Side-chain replacements in a nanobody modelled against glycine cleavage system H protein

The starting design is a nanobody that sits against the strands of its target, glycine cleavage system H protein, using two binding loops, CDR2 and CDR3, and part of its framework. Nothing here is measured in a laboratory: structures and outcomes alike are computed predictions.

Target sequence: MGNPIDRKYTKEHEWIKIDGDIAIVGITDFAQDQLTDVVFVELPEVGKQVDQNGNLCVVESVKSVSDIFSPISGEIVEVNRTLEDSPVLINNEPFEGGWIVKLKVNNETELDQLMTSEEYNKFLAGIE

Starting design: QLQLVESGGGLVQPGGSLRLSCEASGFTVSTNAMAWYRQAPGKQRELVAFISRKGGTAYADSVKGRFTISRDNAKNTVYLQMNSLRPEDTAIYYCAKINSGFIGGGGPYWGKGTPVTVSS

Predicted starting complex, target first:
């Protein structure tokens, strides 16, 4: 599964896709593969303010309990409630149905610090 | 040093019940994700039951409604109550601590396992 070019990436394997003044956040195919089967997502509350690189939520898999960090600062305006019943969407559709939160963006300049798809692919090649 | 000691396995007839215990030392079960896995002869180790750090539970489809994972914080112990046992539940059952860490970290810490045989 390729890393879509329409979004930005972090070295902690989160992706962020801008849709107007809303940012959609999830984890990459590499991340879900390293986690193996996701069993539980500790979703944050709508209305929570997060800082760039701040703790966004926790994903629990058969292999590990992993913190997910926010690629940018913002207010959580929506969470993917489907993950409460179907956390494996993170494994099966990491870039689509497996999205985790939507943020109202505070500071768009924070995006400039994140990796493009090409930069993320190069980053992955260096850690494998 | 971490230790997980499983007990309660044995031979049981179909339709019977067993309760497996996993006594933990070196960490607190109430603040960690814990799981039971099983491995039948010639098969891969598979998840049976999972209890999250927050107490939420999840089960393999093959055991839903028959098995219950729980924990006793005072005894630092995780349980697997197994009811309506079937011959296909025959396996070695492993307690596991699911480690916290970065994505790409290590796998679970495994106990030594306790065998369960369901046979008439």
């Amino acid at each position: 599964m390729g890393n879509p070019i329409d979004r930005k990436y972090t070295k902690e394997h989160e992706w962020i896709k801008i849709d107007g003044d809303i940012a959609i956040v999830g984890i990459t195919d590499f991340a879900q593969d390293q986690l193996t089967d996701v069993v539980f997502v500790e979703l944050p509350e709508v209305g929570k303010q997060v800082d760039q690189n701040g703790n966004l939520c926790v994903v629990e898999s058969v292999k590990s309990v992993s913190d997910i960090f926010s690629p940018i600062s913002g207010e959580i305006v929506e969470v993917n409630r489907t993950l409460e019943d179907s956390p494996v969407l993170i494994n099966n559709e990491p870039f689509e149905g497996g999205w985790i939160v939507k943020l109202k963006v505070n500071n768009e300049t924070e995006l400039d610090q994140l990796m493009t798809s090409e930069e993320y692919n190069k980053f992955l090649a260096g850690i494998e | 040093q971490l230790q997980l000691v499983e007990s309660g396995g044995g031979l049981v007839q179909p339709g019977g019940s067993l309760r497996l215990s996993c006594e933990a030392s070196g960490f607190t079960v109430s603040t960690n994700a814990m799981a039971w896995y099983r491995q039948a002869p010639g098969k891969q180790r598979e998840l049976v039951a999972f209890i999250s750090r927050k107490g939420g539970t999840a089960y393999a489809d093959s055991v839903k409604g028959r098995f219950t994972i729980s924990r006793d914080n005072a005894k630092n112990t995780v349980y697997l109550q197994m009811n309506s046992l079937r011959p296909e539940d025959t396996a070695i059952y492993y307690c596991a601590k699911i480690n916290s860490g970065f994505i790409g970290g290590g796998g679970p810490y495994w106990g030594k396992g306790t065998p369960v045989t369901v046979s008439s």

Residues are numbered sequentially along each chain, not by an antibody scheme. In the binder's CDR2, Phe50 rests on target Val39 and Glu60, Ser52 meets target Phe40, and Arg53 and Lys54 both reach target Glu42. In CDR3, Ile98 lies against target Ser64 and Val65, the backbones of Asn99 and Gly101 pair with that of the same valine, Ile103 extends to a target helix, and the backbone of Gly105 hydrogen-bonds to target Lys63. Framework residues Tyr37 and Leu47 meet target Val62.

Taken alone, the mutant with isoleucine in place of Phe50 is predicted to bind far less tightly than the starting design. The phenylalanine ring covers target Val39 and Glu60, and with isoleucine the binder cannot be placed reliably. Both side chains are hydrophobic, so the size or flat shape of the ring probably matters.

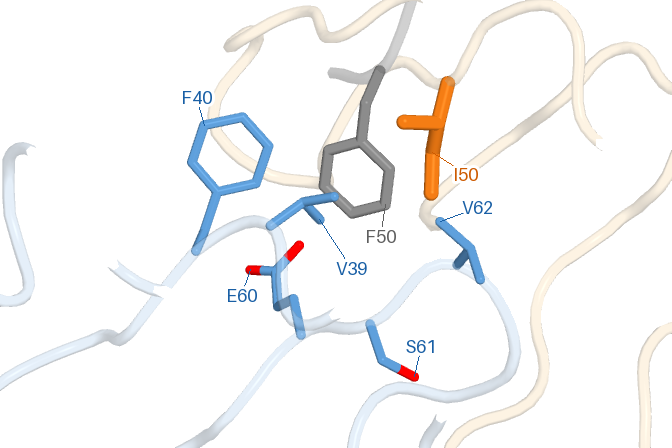
Isoleucine (orange) in place of binder Phe50 (gray), with target residues including Val39, Phe40 and Glu60 in blue. Only one of the repeated predictions is pictured each time, with dashes for its possible hydrogen bonds; the description keeps to bonds found in a majority of the models.

Swapping in tyrosine in place of Ile98 is expected to leave the nanobody a much weaker binder. The isoleucine fits against target Ser64 and Val65, next to the backbone pairing made by CDR3, whereas the mutant finds no convincing position on the target. A large ring may be too bulky to let the two backbones meet.

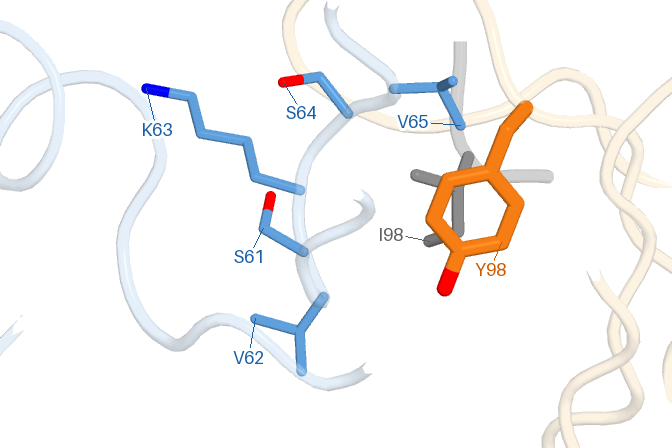
Tyrosine in place of binder Ile98, with target Ser61 through Val65.

In predicted binding, the mutant with arginine in place of Lys54 is essentially unchanged. The lysine lies against target Glu42; arginine keeps that contact and adds a salt bridge. The bridge may be worth little because binder Arg53 already pairs with this glutamate. Lysine is retained.

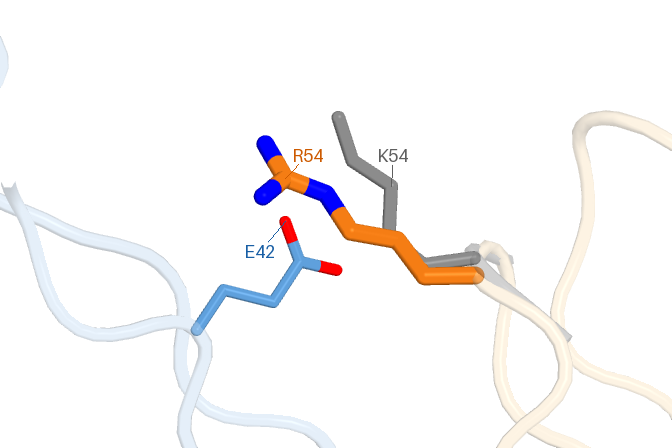
Arginine in place of binder Lys54, with target Glu42.

The binder bearing asparagine in place of Arg53 is modelled to hold the target far less well than the starting design. Arg53 forms a salt bridge with target Glu42, lies across target Val58 and Val65, and hydrogen-bonds through its backbone to target Glu60. No dependable complex emerges with asparagine, which presumably lacks both the charge and the reach for this site.

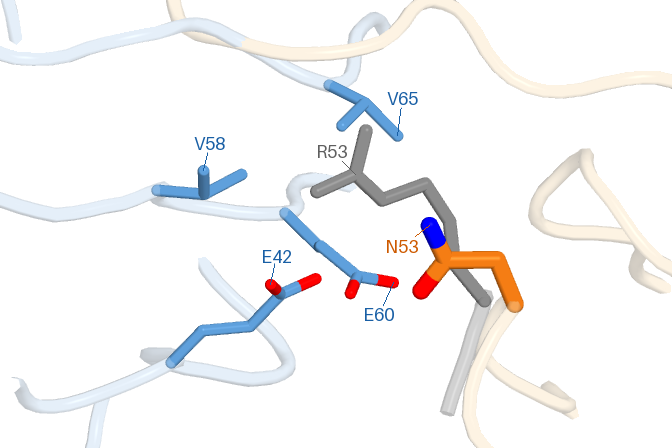
Asparagine in place of binder Arg53, overlaid on the earlier design's pose, with target Glu42, Val58, Glu60 and Val65.

Against the target, the form with glycine in place of Lys54 is predicted to perform far worse than the starting design. The side chain that met target Glu42 is gone, and the binder's placement becomes uncertain. Since arginine is tolerated, a long, positive side chain may be what counts, although glycine could also loosen CDR2.

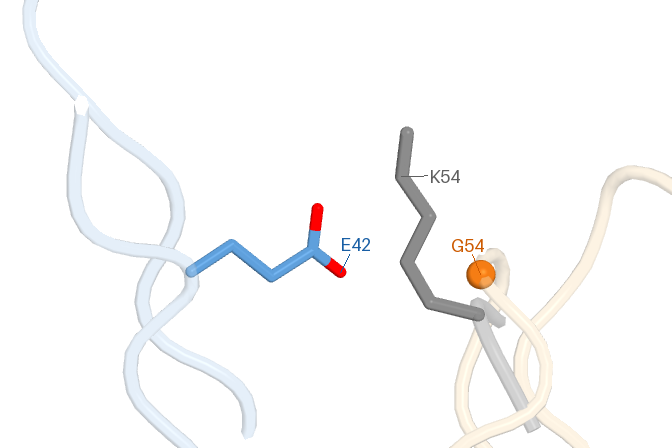
Glycine in place of binder Lys54, with target Glu42.

On its own, aspartate in place of Phe50 is computed to make binding much less tight. No trustworthy arrangement replaces the ring's contacts with target Val39 and Glu60. A short, charged side chain is a poor cover for valine, and repulsion from the glutamate may add to the cost.

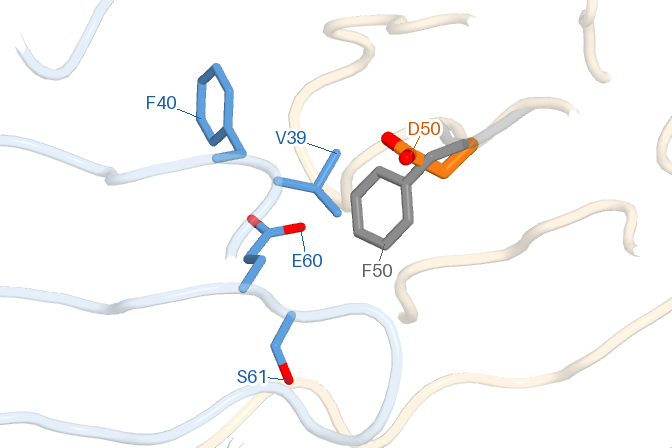
Aspartate in place of binder Phe50, overlaid on the earlier design's pose, with target Val39, Phe40, Glu60 and Ser61.

Putting asparagine in place of Phe50 is expected to give a far weaker binder. The ring that lay on target Val39 and Glu60 is again missing, and the complex is poorly defined. Hydrophobic, acidic and neutral polar replacements all fare badly here, which points to loss of the broad aromatic surface as the shared cause.

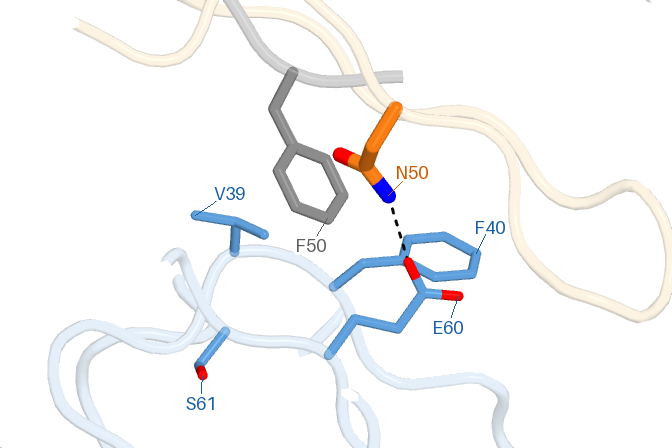
Asparagine in place of binder Phe50, with target Val39, Phe40, Glu60 and Ser61.

With arginine in place of Phe102, predicted binding is improved. This CDR3 phenylalanine only grazes target Ser66, while arginine forms a salt bridge with Glu12 in a target loop. Unlike arginine at binder position 54, it engages an acidic residue that had no partner on the binder, which may explain the gain. This mutant becomes the best design so far, and Arg102 is carried forward.

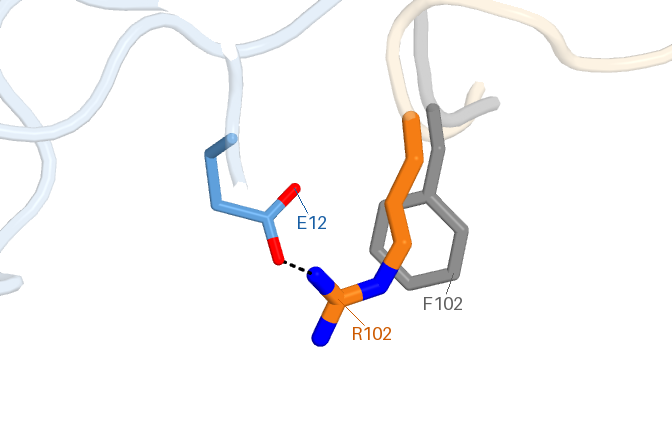
Arginine in place of binder Phe102, with target Glu12.

The binder bearing tyrosine in place of Gly101 is predicted to stick to the target better than the best design so far. Glycine makes backbone hydrogen bonds to target Val65 and Ser66; tyrosine preserves them and also rests against target Ser64. The benefit plausibly comes from covering more surface without disturbing the backbone pairing. Tyr101 is carried forward alongside Arg102.

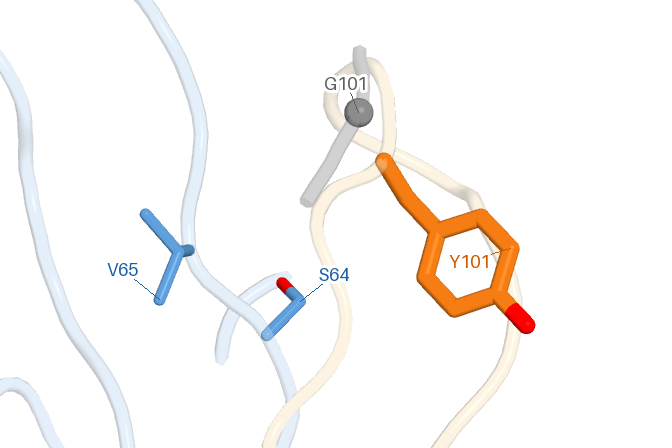
Tyrosine in place of binder Gly101, with target Ser64 and Val65.

The form with leucine in place of Ser100 is modelled to perform on a par with the best design so far. Serine hardly reaches target Val65, and leucine makes fuller contact with it, but further along CDR3, Ile103 loses its contact with target Gln34. The two effects may cancel, and serine stays.

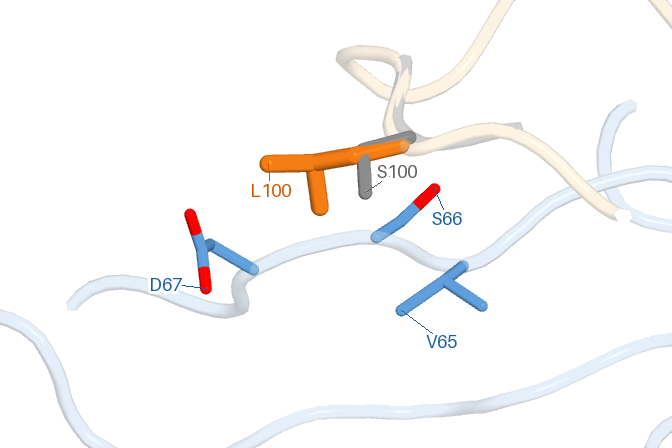
Leucine in place of binder Ser100, with target Val65, Ser66 and Asp67.

Taken alone, tyrosine in place of Arg102 is predicted to make binding less tight than in the best design so far. The salt bridge to target Glu12 disappears, and tyrosine merely brushes target Ser66, as phenylalanine did. That both aromatic residues trail arginine supports the inference that charge pairing is what helps here.

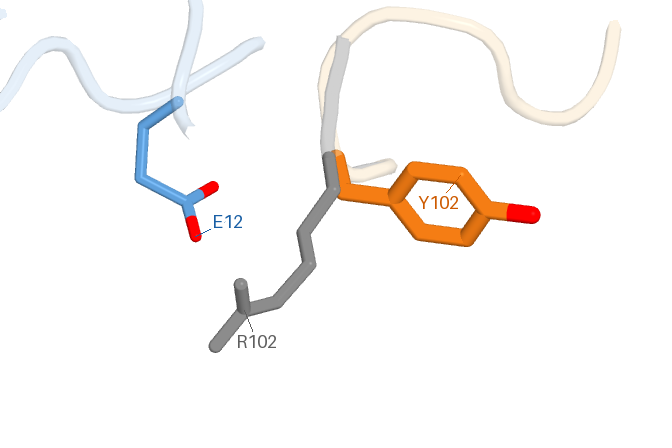
Tyrosine in place of binder Arg102, with target Glu12.

Swapping in alanine in place of Arg53 is expected to leave a much weaker binder. In the best design so far, the arginine engages target Glu42, Val58, Glu60 and Val65, whereas alanine keeps no consistent contact. Binder Phe50 and Ala58, which both lie against target Phe40 in that design, also lose touch with it. Arg53 therefore seems to help seat the surrounding loop.

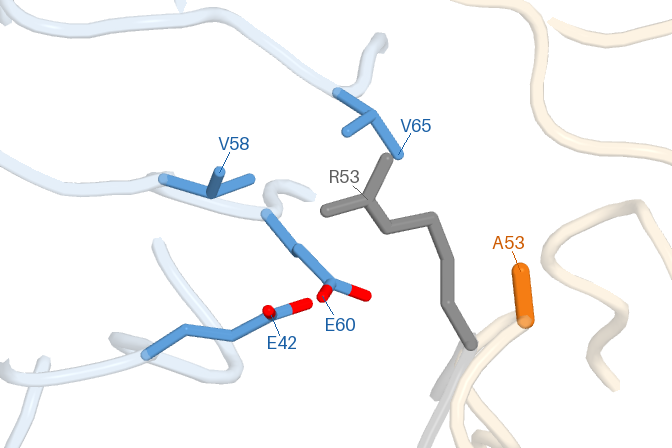
Alanine in place of binder Arg53, with target Glu42, Val58, Glu60 and Val65.

With arginine in place of Ile103, computed binding is severely impaired. The isoleucine nestles among target His13 and the helical residues Ala31, Gln34 and Leu35, and the mutant has no well-defined position on the target. This partly hydrophobic pocket probably cannot accommodate a long, charged side chain, even though arginine suits the adjacent binder position.

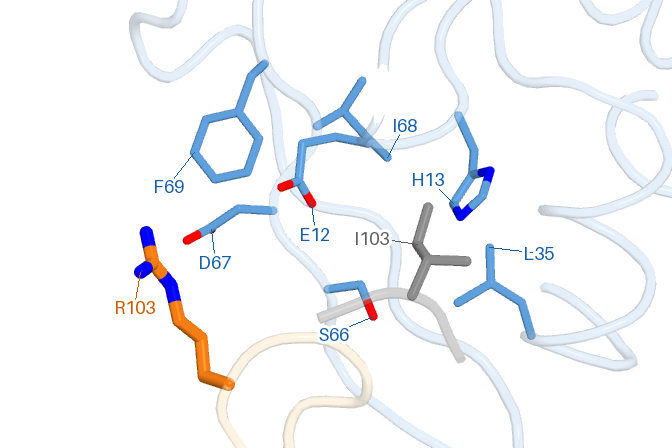
Arginine in place of binder Ile103, overlaid on the earlier design's pose, with target residues including His13, Leu35 and Ile68.

The binder bearing glutamate in place of Arg53 is predicted to hold the target far less well than the best design so far. A negative charge replaces the positive one that paired with target Glu42 and lay beside target Glu60, and no reliable complex results. Repulsion is likely, but neutral asparagine and alanine are also very costly, so losing arginine may be explanation enough.

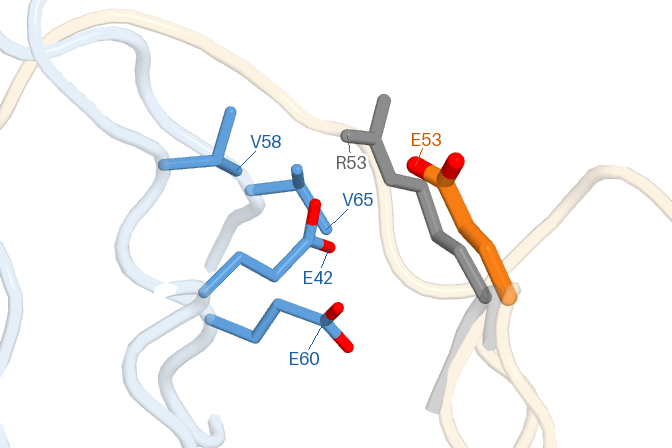
Glutamate in place of binder Arg53, overlaid on the earlier design's pose, with target Glu42, Val58, Glu60 and Val65.

Against the target, the form with aspartate in place of Gly106 is computed to perform far worse than the best design so far. The glycine only skims target Lys63 and Ser64, and although aspartate could in principle pair with the lysine, the mutant cannot be positioned with any certainty. The contacts do not explain this; CDR3 may need glycine's small size or backbone freedom here.

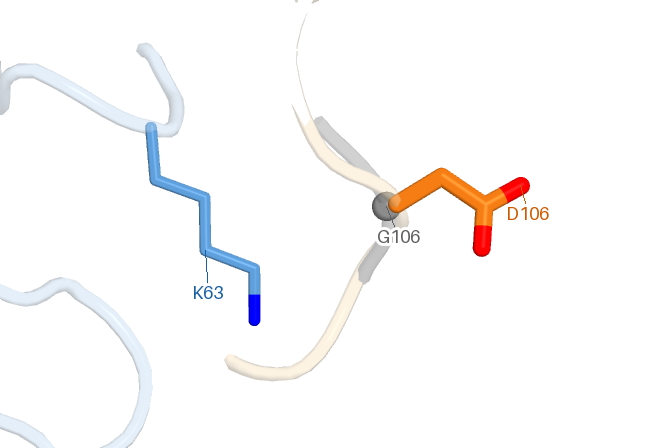
Aspartate in place of binder Gly106, with target Lys63.

By itself, phenylalanine in place of Gly56 is predicted to give looser binding than the best design so far. The new ring in CDR2 lies against target Phe40, which glycine scarcely reaches, but binder Phe50 and Ala58 lose their contacts with that residue. The ring appears to displace existing packing that was worth more than its own.

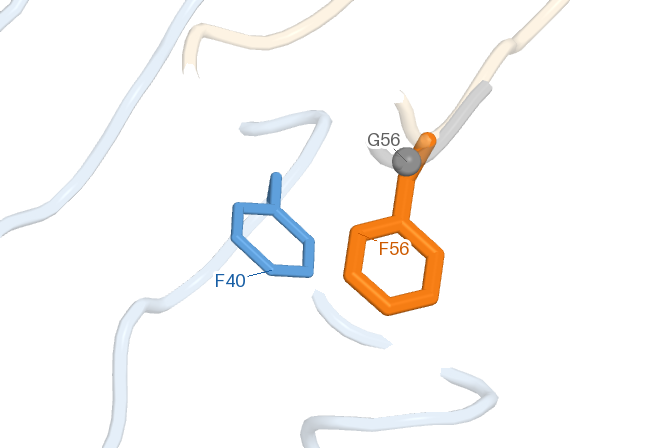
Phenylalanine in place of binder Gly56, with target Phe40.

Putting aspartate in place of Ser100 is expected to leave the nanobody a far weaker binder. Like leucine, aspartate turns a glancing contact with target Val65 into a fuller one, so that contact cannot account for their different outcomes. The negative charge may be the difficulty, since it sits against a hydrophobic valine and near target Asp67.

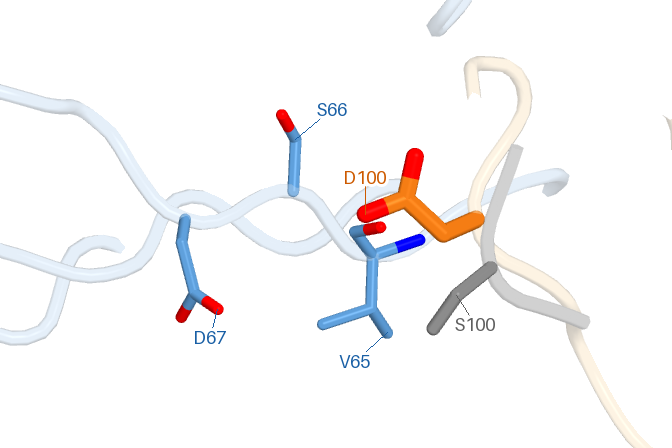
Aspartate in place of binder Ser100, with the earlier binder overlaid on the new pose beside target Val65, Ser66 and Asp67.

The best design overall carries tyrosine in place of Gly101 and arginine in place of Phe102. It is predicted to bind far better than the starting design, although confidence in its modelled interface is only moderate.

Final design: QLQLVESGGGLVQPGGSLRLSCEASGFTVSTNAMAWYRQAPGKQRELVAFISRKGGTAYADSVKGRFTISRDNAKNTVYLQMNSLRPEDTAIYYCAKINSYRIGGGGPYWGKGTPVTVSS

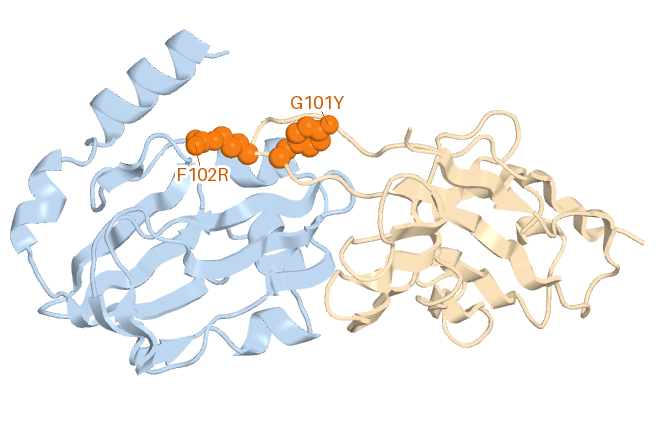
The whole final complex, with the target pale blue, the binder pale orange, and binder Tyr101 and Arg102 as orange spheres.

Against this target, the predictions favor a CDR2 anchored by an aromatic ring at position 50, over target Val39, Phe40 and Glu60, and by arginine at 53, which crosses the target's valines and pairs with its Glu42. Position 54 is served equally by lysine or arginine. In CDR3 they favor backbone pairing with target Val65, supported by a compact hydrophobic residue such as isoleucine at 98 and by tyrosine at 101, followed by arginine at 102 for target Glu12 and isoleucine at 103 for the pocket beside the helix.

The predictions disfavor shorter side chains at binder positions 50, 53 and 54, bulky rings at 56 and 98, aspartate at 100 or in place of Gly106, and arginine at 103. Positive charge appears most useful where it reaches an acidic target residue the binder has not yet engaged, and added bulk where it leaves the neighboring anchors in place.